Side-chain swaps in a minibinder against an archaeal pyridoxamine 5'-phosphate oxidase family protein

The target, a protein from a Thermoplasmatota archaeon or possibly one domain of it: MNSNFRVPNYTELKNGIKKDNIQQQIKRMLQSQLYGILATSYKNQPYMSLLAFVASKDMKSIYVATGKSTYKFQNVNENDKVAFFIDTRSNDNLDVSSAYALTVFGTAKVIEKKQNKQIKKLYLSRHPQLDSFIHSQNVEFLQIKISSFSFVERFQNVYLLEINNEDNNSIK

The starting binder, 81 residues long: DDDDDDDDDDRREAEMKAEIARLIAEARKTGDLRVINKAFVALMELREENPDSDVDEADRELEEIAKNNPEAAILALIIFG

Here is the predicted structure of the unmutated complex.
């Protein structure tokens, strides 16, 4: 079996001014973007879905709402490892120099309805038009506990930022 | 000849379809995004309760509404994706 795929080089960020600047950029993306792509899997089959999201204030979690009869909901029950992708592209030629892409790696779990009051308030502060959706009995919240970020700026500048002390539970 | 469950299921299905039709009519009259989203959610709930229900007309009408309202089109992708 042959693969032409090259794994890009990346910079693991340590403490310092560069890490602080990248963290600020990540925070601005999470505060400014409304939608992202959740990647889930079942038996090594990936699935992608577009979701409205909100990040927790401490930037350690992402919350999304989804129907219980969707592939992404079922996939999370079988495999809680997920990725969440966000970008700032405008789909024009300026994207090469000014767009950012962020991959969030983490683990997802379903949040029980009795524990979701504050998550609902936070979610609706960003997506007030989804009120009927999140209050449907067929819809649940997923919490993505963030383990790391992969941040891409300008052509091929790739940075990896680990969250907390979870490097033993990091993305494989 | 016990069709009690079938009659109740048919009645509830018809009630849900009538509510969806009402919401679609209100959405077309007002353009109100919250009403449009209520219609999408009601359709999602019908599909959950009655997976075999014929929803083709509601799908077509909501698709038409989404074509004329870009914010509704995005929200449909989120609700049904």
């Amino acid at each position: 079996m042959n693969s032409n795929f090259r794994v890009p080089n990346y910079t693991e960020l340590k403490n310092g001014i560069k890490k602080d600047n990248i963290q600020q950029q990540i925070k601005r993306m999470l505060q400014s973007q409304l939608y992202g792509i959740l990647a889930t899997s079942y038996k090594n089959q990936p699935y992608m879905s577009l979701l409205a999201f909100v990040a927790s204030k401490d930037m350690k979690s992402i919350y999304v709402a989804t129907g219980k009869s969707t592939y992404k909901f079922q996939n999370v029950n079988e495999n809680d490892k997920v990725a969440f992708f966000i970008d700032t592209r405008s789909n024009d030629n300026l994207d090469v120099s000014s767009a950012y892409a962020l991959t969030v790696f983490g683990t997802a779990k379903v949040i029980e309805k009795k524990q979701n009051k504050q998550i609902k308030k936070l979610y609706l502060s960003r997506h007030p038009q989804l009120d009927s959706f999140i209050h449907s009995q067929n819809v649940e919240f997923l919490q993505i506990k963030i383990s790391s970020f992969s941040f891409v700026e300008r052509f091929q500048n790739v940075y990896l930022l680990e969250i907390n002390n979870e490097d033993n539970n990091s993305i494989k | 000849d016990d069709d009690d469950d079938d009659d109740d299921d048919d009645r509830r299905e018809a009630e849900m379809k009538a509510e969806i039709a009402r919401l679609i009519a209100e959405a077309r009259k007002t353009g109100d995004l919250r009403v449009i989203n209520k219609a999408f959610v009601a359709l999602m709930e019908l599909r959950e309760e009655n997976p075999d229900s014929d929803v083709d007309e509601a799908d077509r009408e909501l698709e038409e509404i989404a074509k004329n309202n870009p914010e509704a089109a995005i929200l449909a992708l989120i609700i049904f994706g």

The site combined strand residues (Tyr35, Leu50, Leu51, Ala52 and Val139), a loop and helix stretch from Gln129 to Phe133, and a polar rim formed by Ser69, Lys72, Ser136 and Asn138. The binder's second helix ran along the Gln129 to Phe133 stretch and out to the rim. Its fourth helix lay against the strands and reached Gln129, Leu130 and Phe133.

All structures and binding effects here are computed estimates, and experiments would be needed to confirm them. Each round made one swap in the incumbent, meaning the best design up to that point, and was judged against it.

Round 1 made Glu45→Asp in the binder's second helix, and predicted binding was improved. The glutamate had hydrogen-bonded to the target's Ser136. Aspartate kept that bond and also engaged Asn138. It carries the same charge on a side chain one carbon shorter, which probably placed the carboxylate where both polar groups could reach it. The Asp45 design became the incumbent.

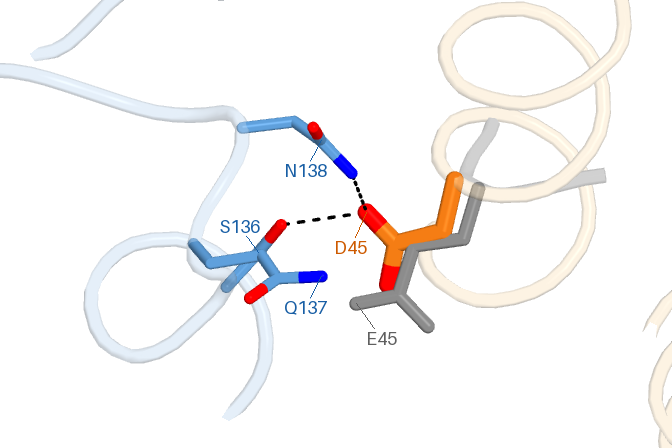
Glu45→Asp beside target Ser136, Gln137 and Asn138, with the old side chain in gray, the new one in orange and the target's residues in blue. Here and below, any dashes link polar atoms that lie close in one sampled model; the description keeps to bonds found in a majority of the models.

Round 2, Asn37→Val in the same helix, was predicted to strengthen binding greatly. Asparagine had made a hydrogen bond to the backbone of the target's Gln129, whereas valine only grazed Gln129, Leu130 and Ser132. The contacts alone did not explain so large a gain. One possibility is that a compact nonpolar group let the helix settle against the target without the cost of stripping water from an amide. Val37 was carried forward.

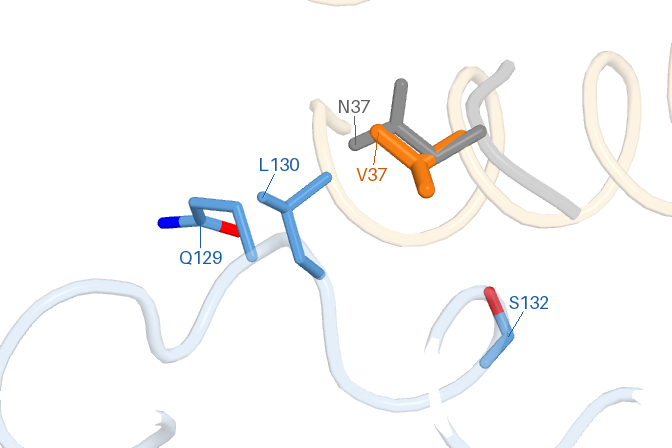
Asn37→Val with target Gln129, Leu130 and Ser132.

With Glu48→Asp in round 3, predicted binding was essentially unchanged. Near the end of the second helix, Glu48 had hydrogen-bonded to the target's Ser69 and rested against Asn138. The shorter aspartate stayed against Asn138 but lost Ser69, while the binder's neighboring Glu49 picked up a hydrogen bond to Asn138. The loss and gain may have offset each other. The incumbent kept Glu48.

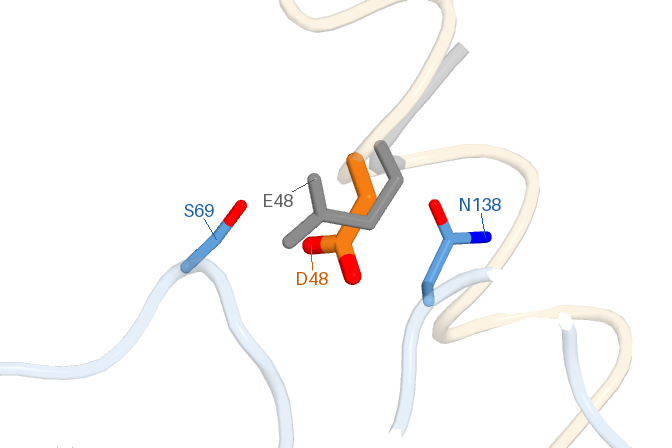
Glu48→Asp with target Ser69 and Asn138.

Round 4 tried Val41→Ser, and the design ranked lower. From the middle of the second helix, valine had packed against the target's Ser132 and Phe133. Serine still touched Ser132 but traded the packing on Phe133 for a hydrogen bond to that residue's backbone, and the binder's Lys38 came into contact with Ser132. These additions apparently could not replace the nonpolar contact that a branched side chain had offered the phenylalanine. Val41 stayed.

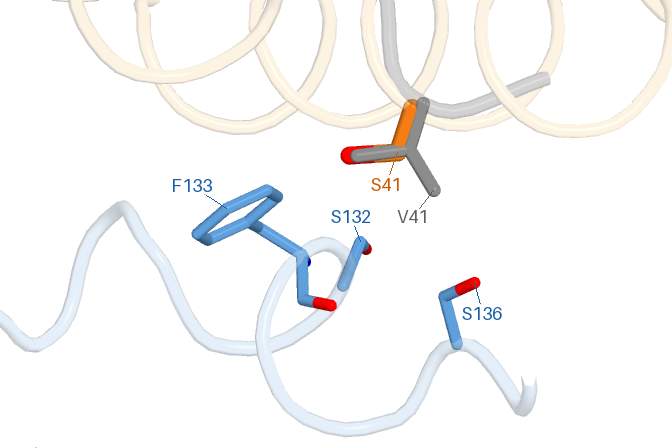
Val41→Ser with target Ser132, Phe133 and Ser136.

Round 5 brought Ile79→Arg to the fourth helix, and the predicted effect was strongly negative. Isoleucine had sat against the target's Leu130 and Phe133, while arginine found no stable partner. The damage spread along the helix: binder Leu75 lost Leu130, and binder Ile78 lost the target's Leu50 and Leu51. A long, charged side chain is hard to bury among hydrophobic residues, so it likely pushed this helix out of position. The swap was dropped.

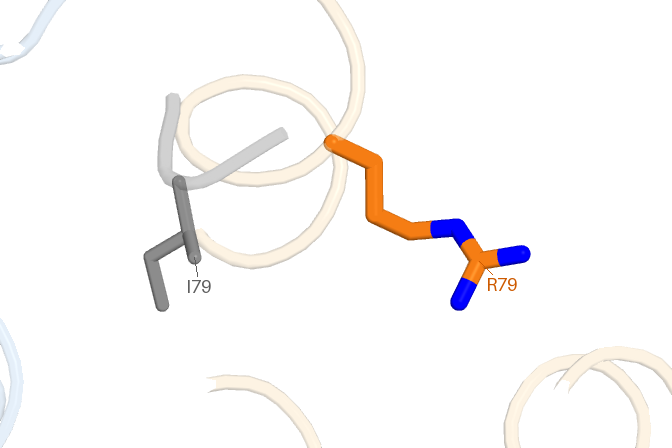
Ile79→Arg, with the old binder laid onto the new pose and no target residue near enough to be drawn.

After Leu77→Gln in round 6, the design was expected to be a stronger binder. Both side chains packed against the target's Leu50 from the fourth helix, so the contacts offered no clear reason. If the position is partly exposed, glutamine could keep its methylene groups on the leucine while turning its amide toward water, though that is only an inference. Gln77 joined Asp45 and Val37 in the incumbent.

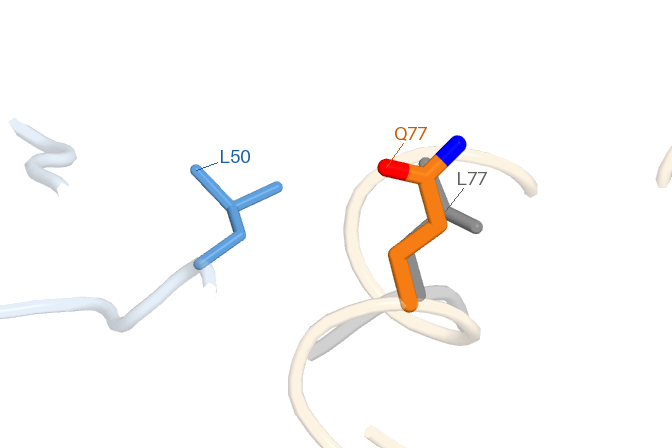
Leu77→Gln with target Leu50.

In round 7, Val37→Tyr sharply reduced predicted binding. Where valine had made only glancing contact, tyrosine packed against the target's Gln129, Leu130, Ser132 and Phe133 and hydrogen-bonded to the backbone of Leu130 and Phe133. Binder Glu48 also gained a bond to the backbone of Ser69. Elsewhere, however, the binder's Leu33 came off Gln129, Ile78 off Leu50, and Ile79 off Leu130. The ring seems to have acted as a wedge, making its own contacts at the expense of packing on both helices. Val37 was retained.

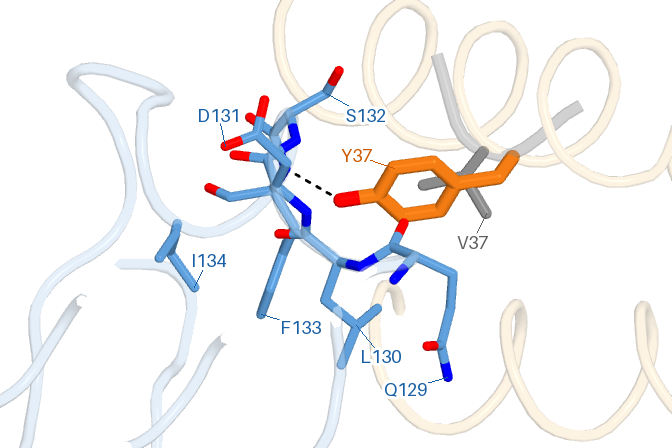
Val37→Tyr with the target stretch from Gln129 to Ile134.

Round 8 made Glu61→Leu in the binder's third helix, with a neutral predicted effect. Neither residue had a lasting contact with the target. Exchanging a charge for a hydrophobic group away from the interface presumably gave the target nothing new to respond to, and the incumbent stood.

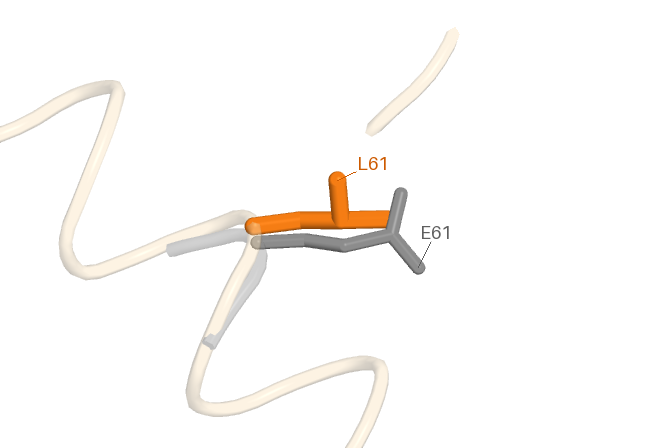
Glu61→Leu, with no target residue close enough to be drawn.

Round 9 returned to Glu48→Asp, now with Gln77 in place, and the design ranked level with the incumbent. This time aspartate preserved both the hydrogen bond to the target's Ser69 and the contact with Asn138, and binder Glu49 bonded to the target's Gln137. Since the swap was neutral with or without the Ser69 bond, this part of the rim appeared to accept either length of acid. Glu48 remained.

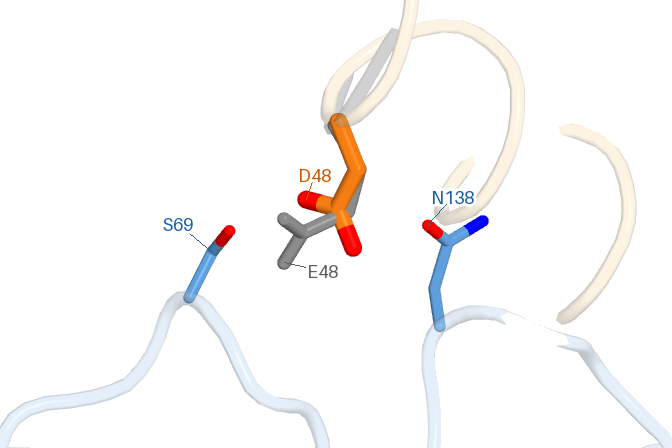
Glu48→Asp in the Gln77 background, with target Ser69 and Asn138.

Leu75→Tyr, in round 10, left predicted binding about where it was. Like leucine, tyrosine packed from the fourth helix against the target's Gln129 and Leu130, although binder Ile79 lost its contact with Leu130. There seemed to be room for a ring here, but it may simply have taken over surface that a neighbor had already covered. The swap was not kept.

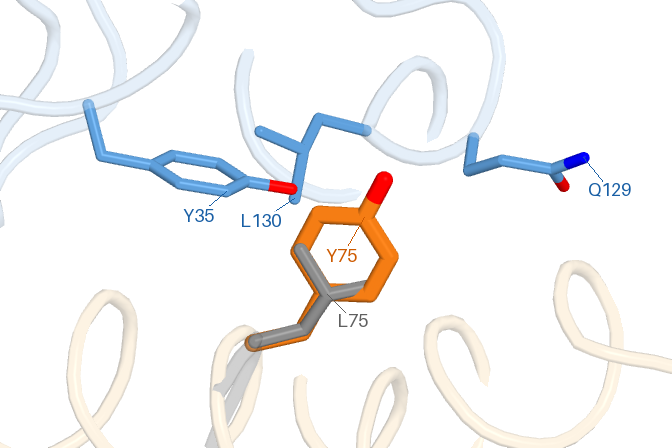
Leu75→Tyr with target Tyr35, Gln129 and Leu130.

Round 11 tested Ile79→Phe, which was predicted to weaken binding substantially. Phenylalanine still packed against the target's Leu130 and Phe133, and binder Arg34 gained a contact with Gln129, so the contacts did not account for the drop. Read alongside the arginine result, it suggested that this position needed the size and shape of isoleucine as well as its hydrophobicity. A broad, rigid ring can touch the same residues while fitting them poorly. Ile79 stayed.

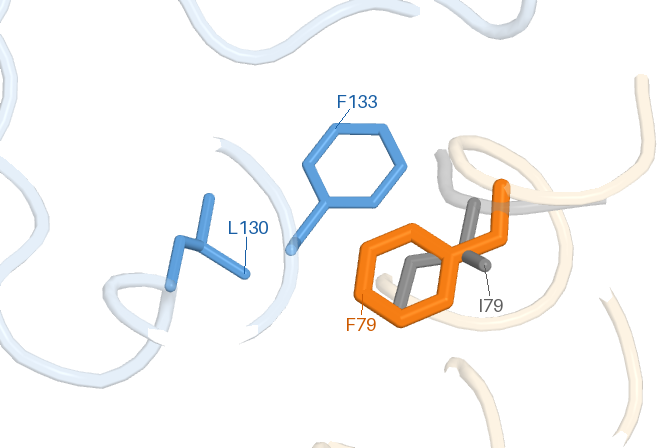
Ile79→Phe with target Leu130 and Phe133.

For Leu75→Phe in round 12, predicted binding was effectively unchanged. The ring kept leucine's contacts with the target's Gln129 and Leu130 and also reached Tyr35, while binder Arg34 met Gln129. As with tyrosine at this position, binder Ile79 lost Leu130. Both aromatics therefore seemed to redistribute the packing without improving it, and the incumbent kept Leu75.

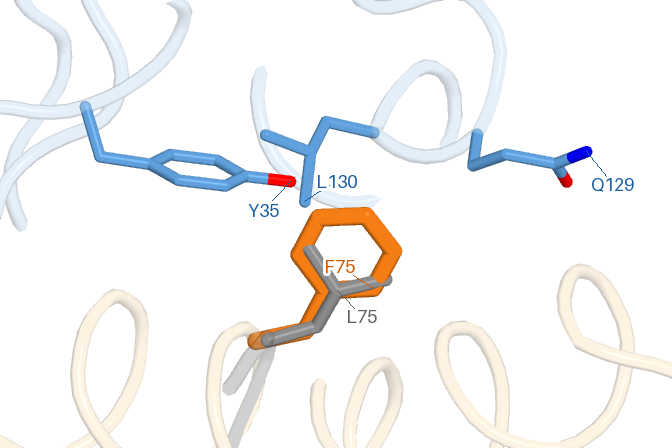
Leu75→Phe with target Tyr35, Gln129 and Leu130.

Round 13 introduced Val41→Tyr, and the design ranked far lower. The complex could no longer be modelled with confidence, so no particular new contact could be trusted. Valine had sat directly against the target's Ser132 and Phe133, and a tyrosine was probably too large for the space between that surface and the binder's helix. The swap was discarded.

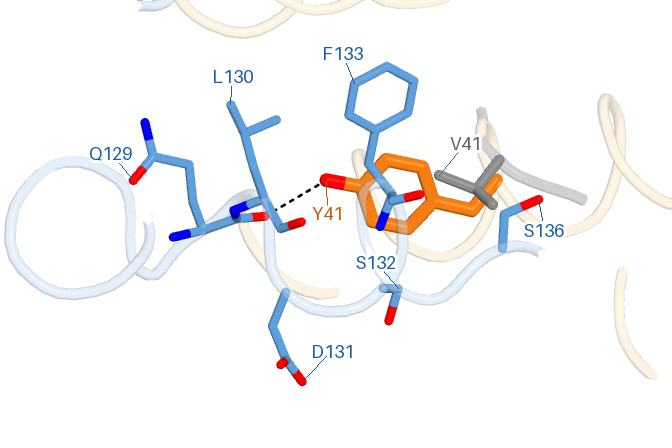
Val41→Tyr with the target stretch from Gln129 to Phe133, along with Ser136.

Round 14 used Val41→Thr, and the design was expected to bind about as well as the incumbent. Threonine preserved the packing against the target's Ser132 and Phe133. Binder Val37 also settled onto Gln129, and binder Glu49 hydrogen-bonded to Gln137. Threonine has nearly valine's shape, with a hydroxyl replacing one methyl group. Given that the smaller serine and the larger tyrosine both ranked lower, a compact branched shape appeared to matter more than being entirely nonpolar. Val41 remained.

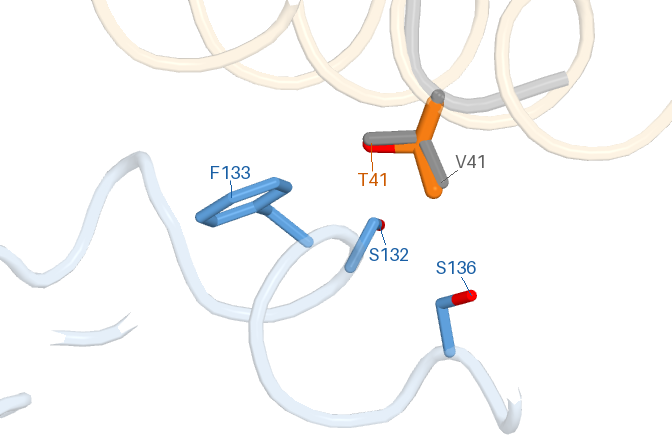
Val41→Thr with target Ser132, Phe133 and Ser136.

In round 15, the predicted effect of Leu33→Tyr was negative. Near the start of the second helix, both residues packed against the target's Gln129, and the only new contact was a distant hydrogen bond from binder Glu49 to Gln137. That left the decline unexplained, though the larger ring evidently found no additional partner. Leu33 was kept.

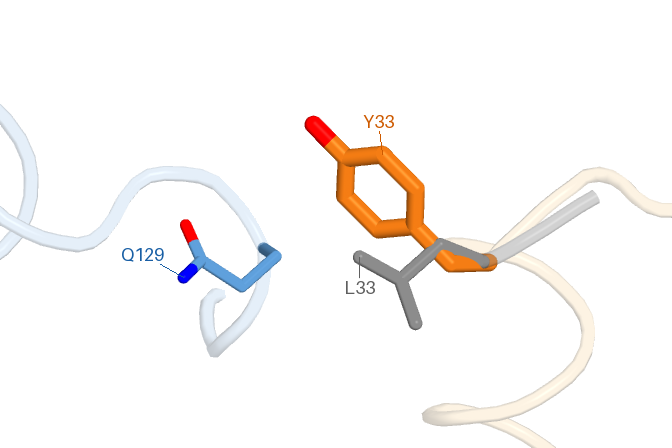
Leu33→Tyr with target Gln129.

The best design overall was the incumbent from round 6, carrying Asn37→Val + Glu45→Asp + Leu77→Gln. It ranked far higher than the starting binder, and its interface was predicted with confidence.

The final sequence: DDDDDDDDDDRREAEMKAEIARLIAEARKTGDLRVIVKAFVALMDLREENPDSDVDEADRELEEIAKNNPEAAILAQIIFG

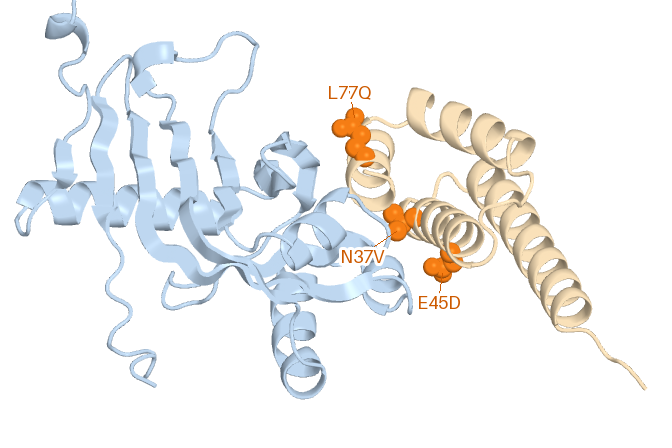
The whole final complex, with the target in pale blue, the binder in pale orange and the side chains that differ from the start as orange spheres.

Taken together, the predictions favored compact side chains facing the target's Leu130, Ser132 and Phe133. On the binder, that meant isoleucine at 79, valine or threonine at 41, and valine at 37. Leucine was preferred to tyrosine at 33, while 75 accepted leucine or an aromatic. Binder Ile74 and Ile78 covered the target's strands, Met44 met Phe133 and Val139, and the backbone of Gly81 bonded to Lys72, although none of these was varied. Against the target's Leu50, glutamine at 77 did better than leucine. At the polar rim, the predictions favored aspartate at 45 to bridge Ser136 and Asn138, and accepted either acid at 48.

The predictions argued against aromatic rings at 37, 41 and 79, arginine at 79, and shrinking 41 to serine. Extra contacts were a poor guide on their own, particularly when they came at the cost of the hydrophobic packing already in place.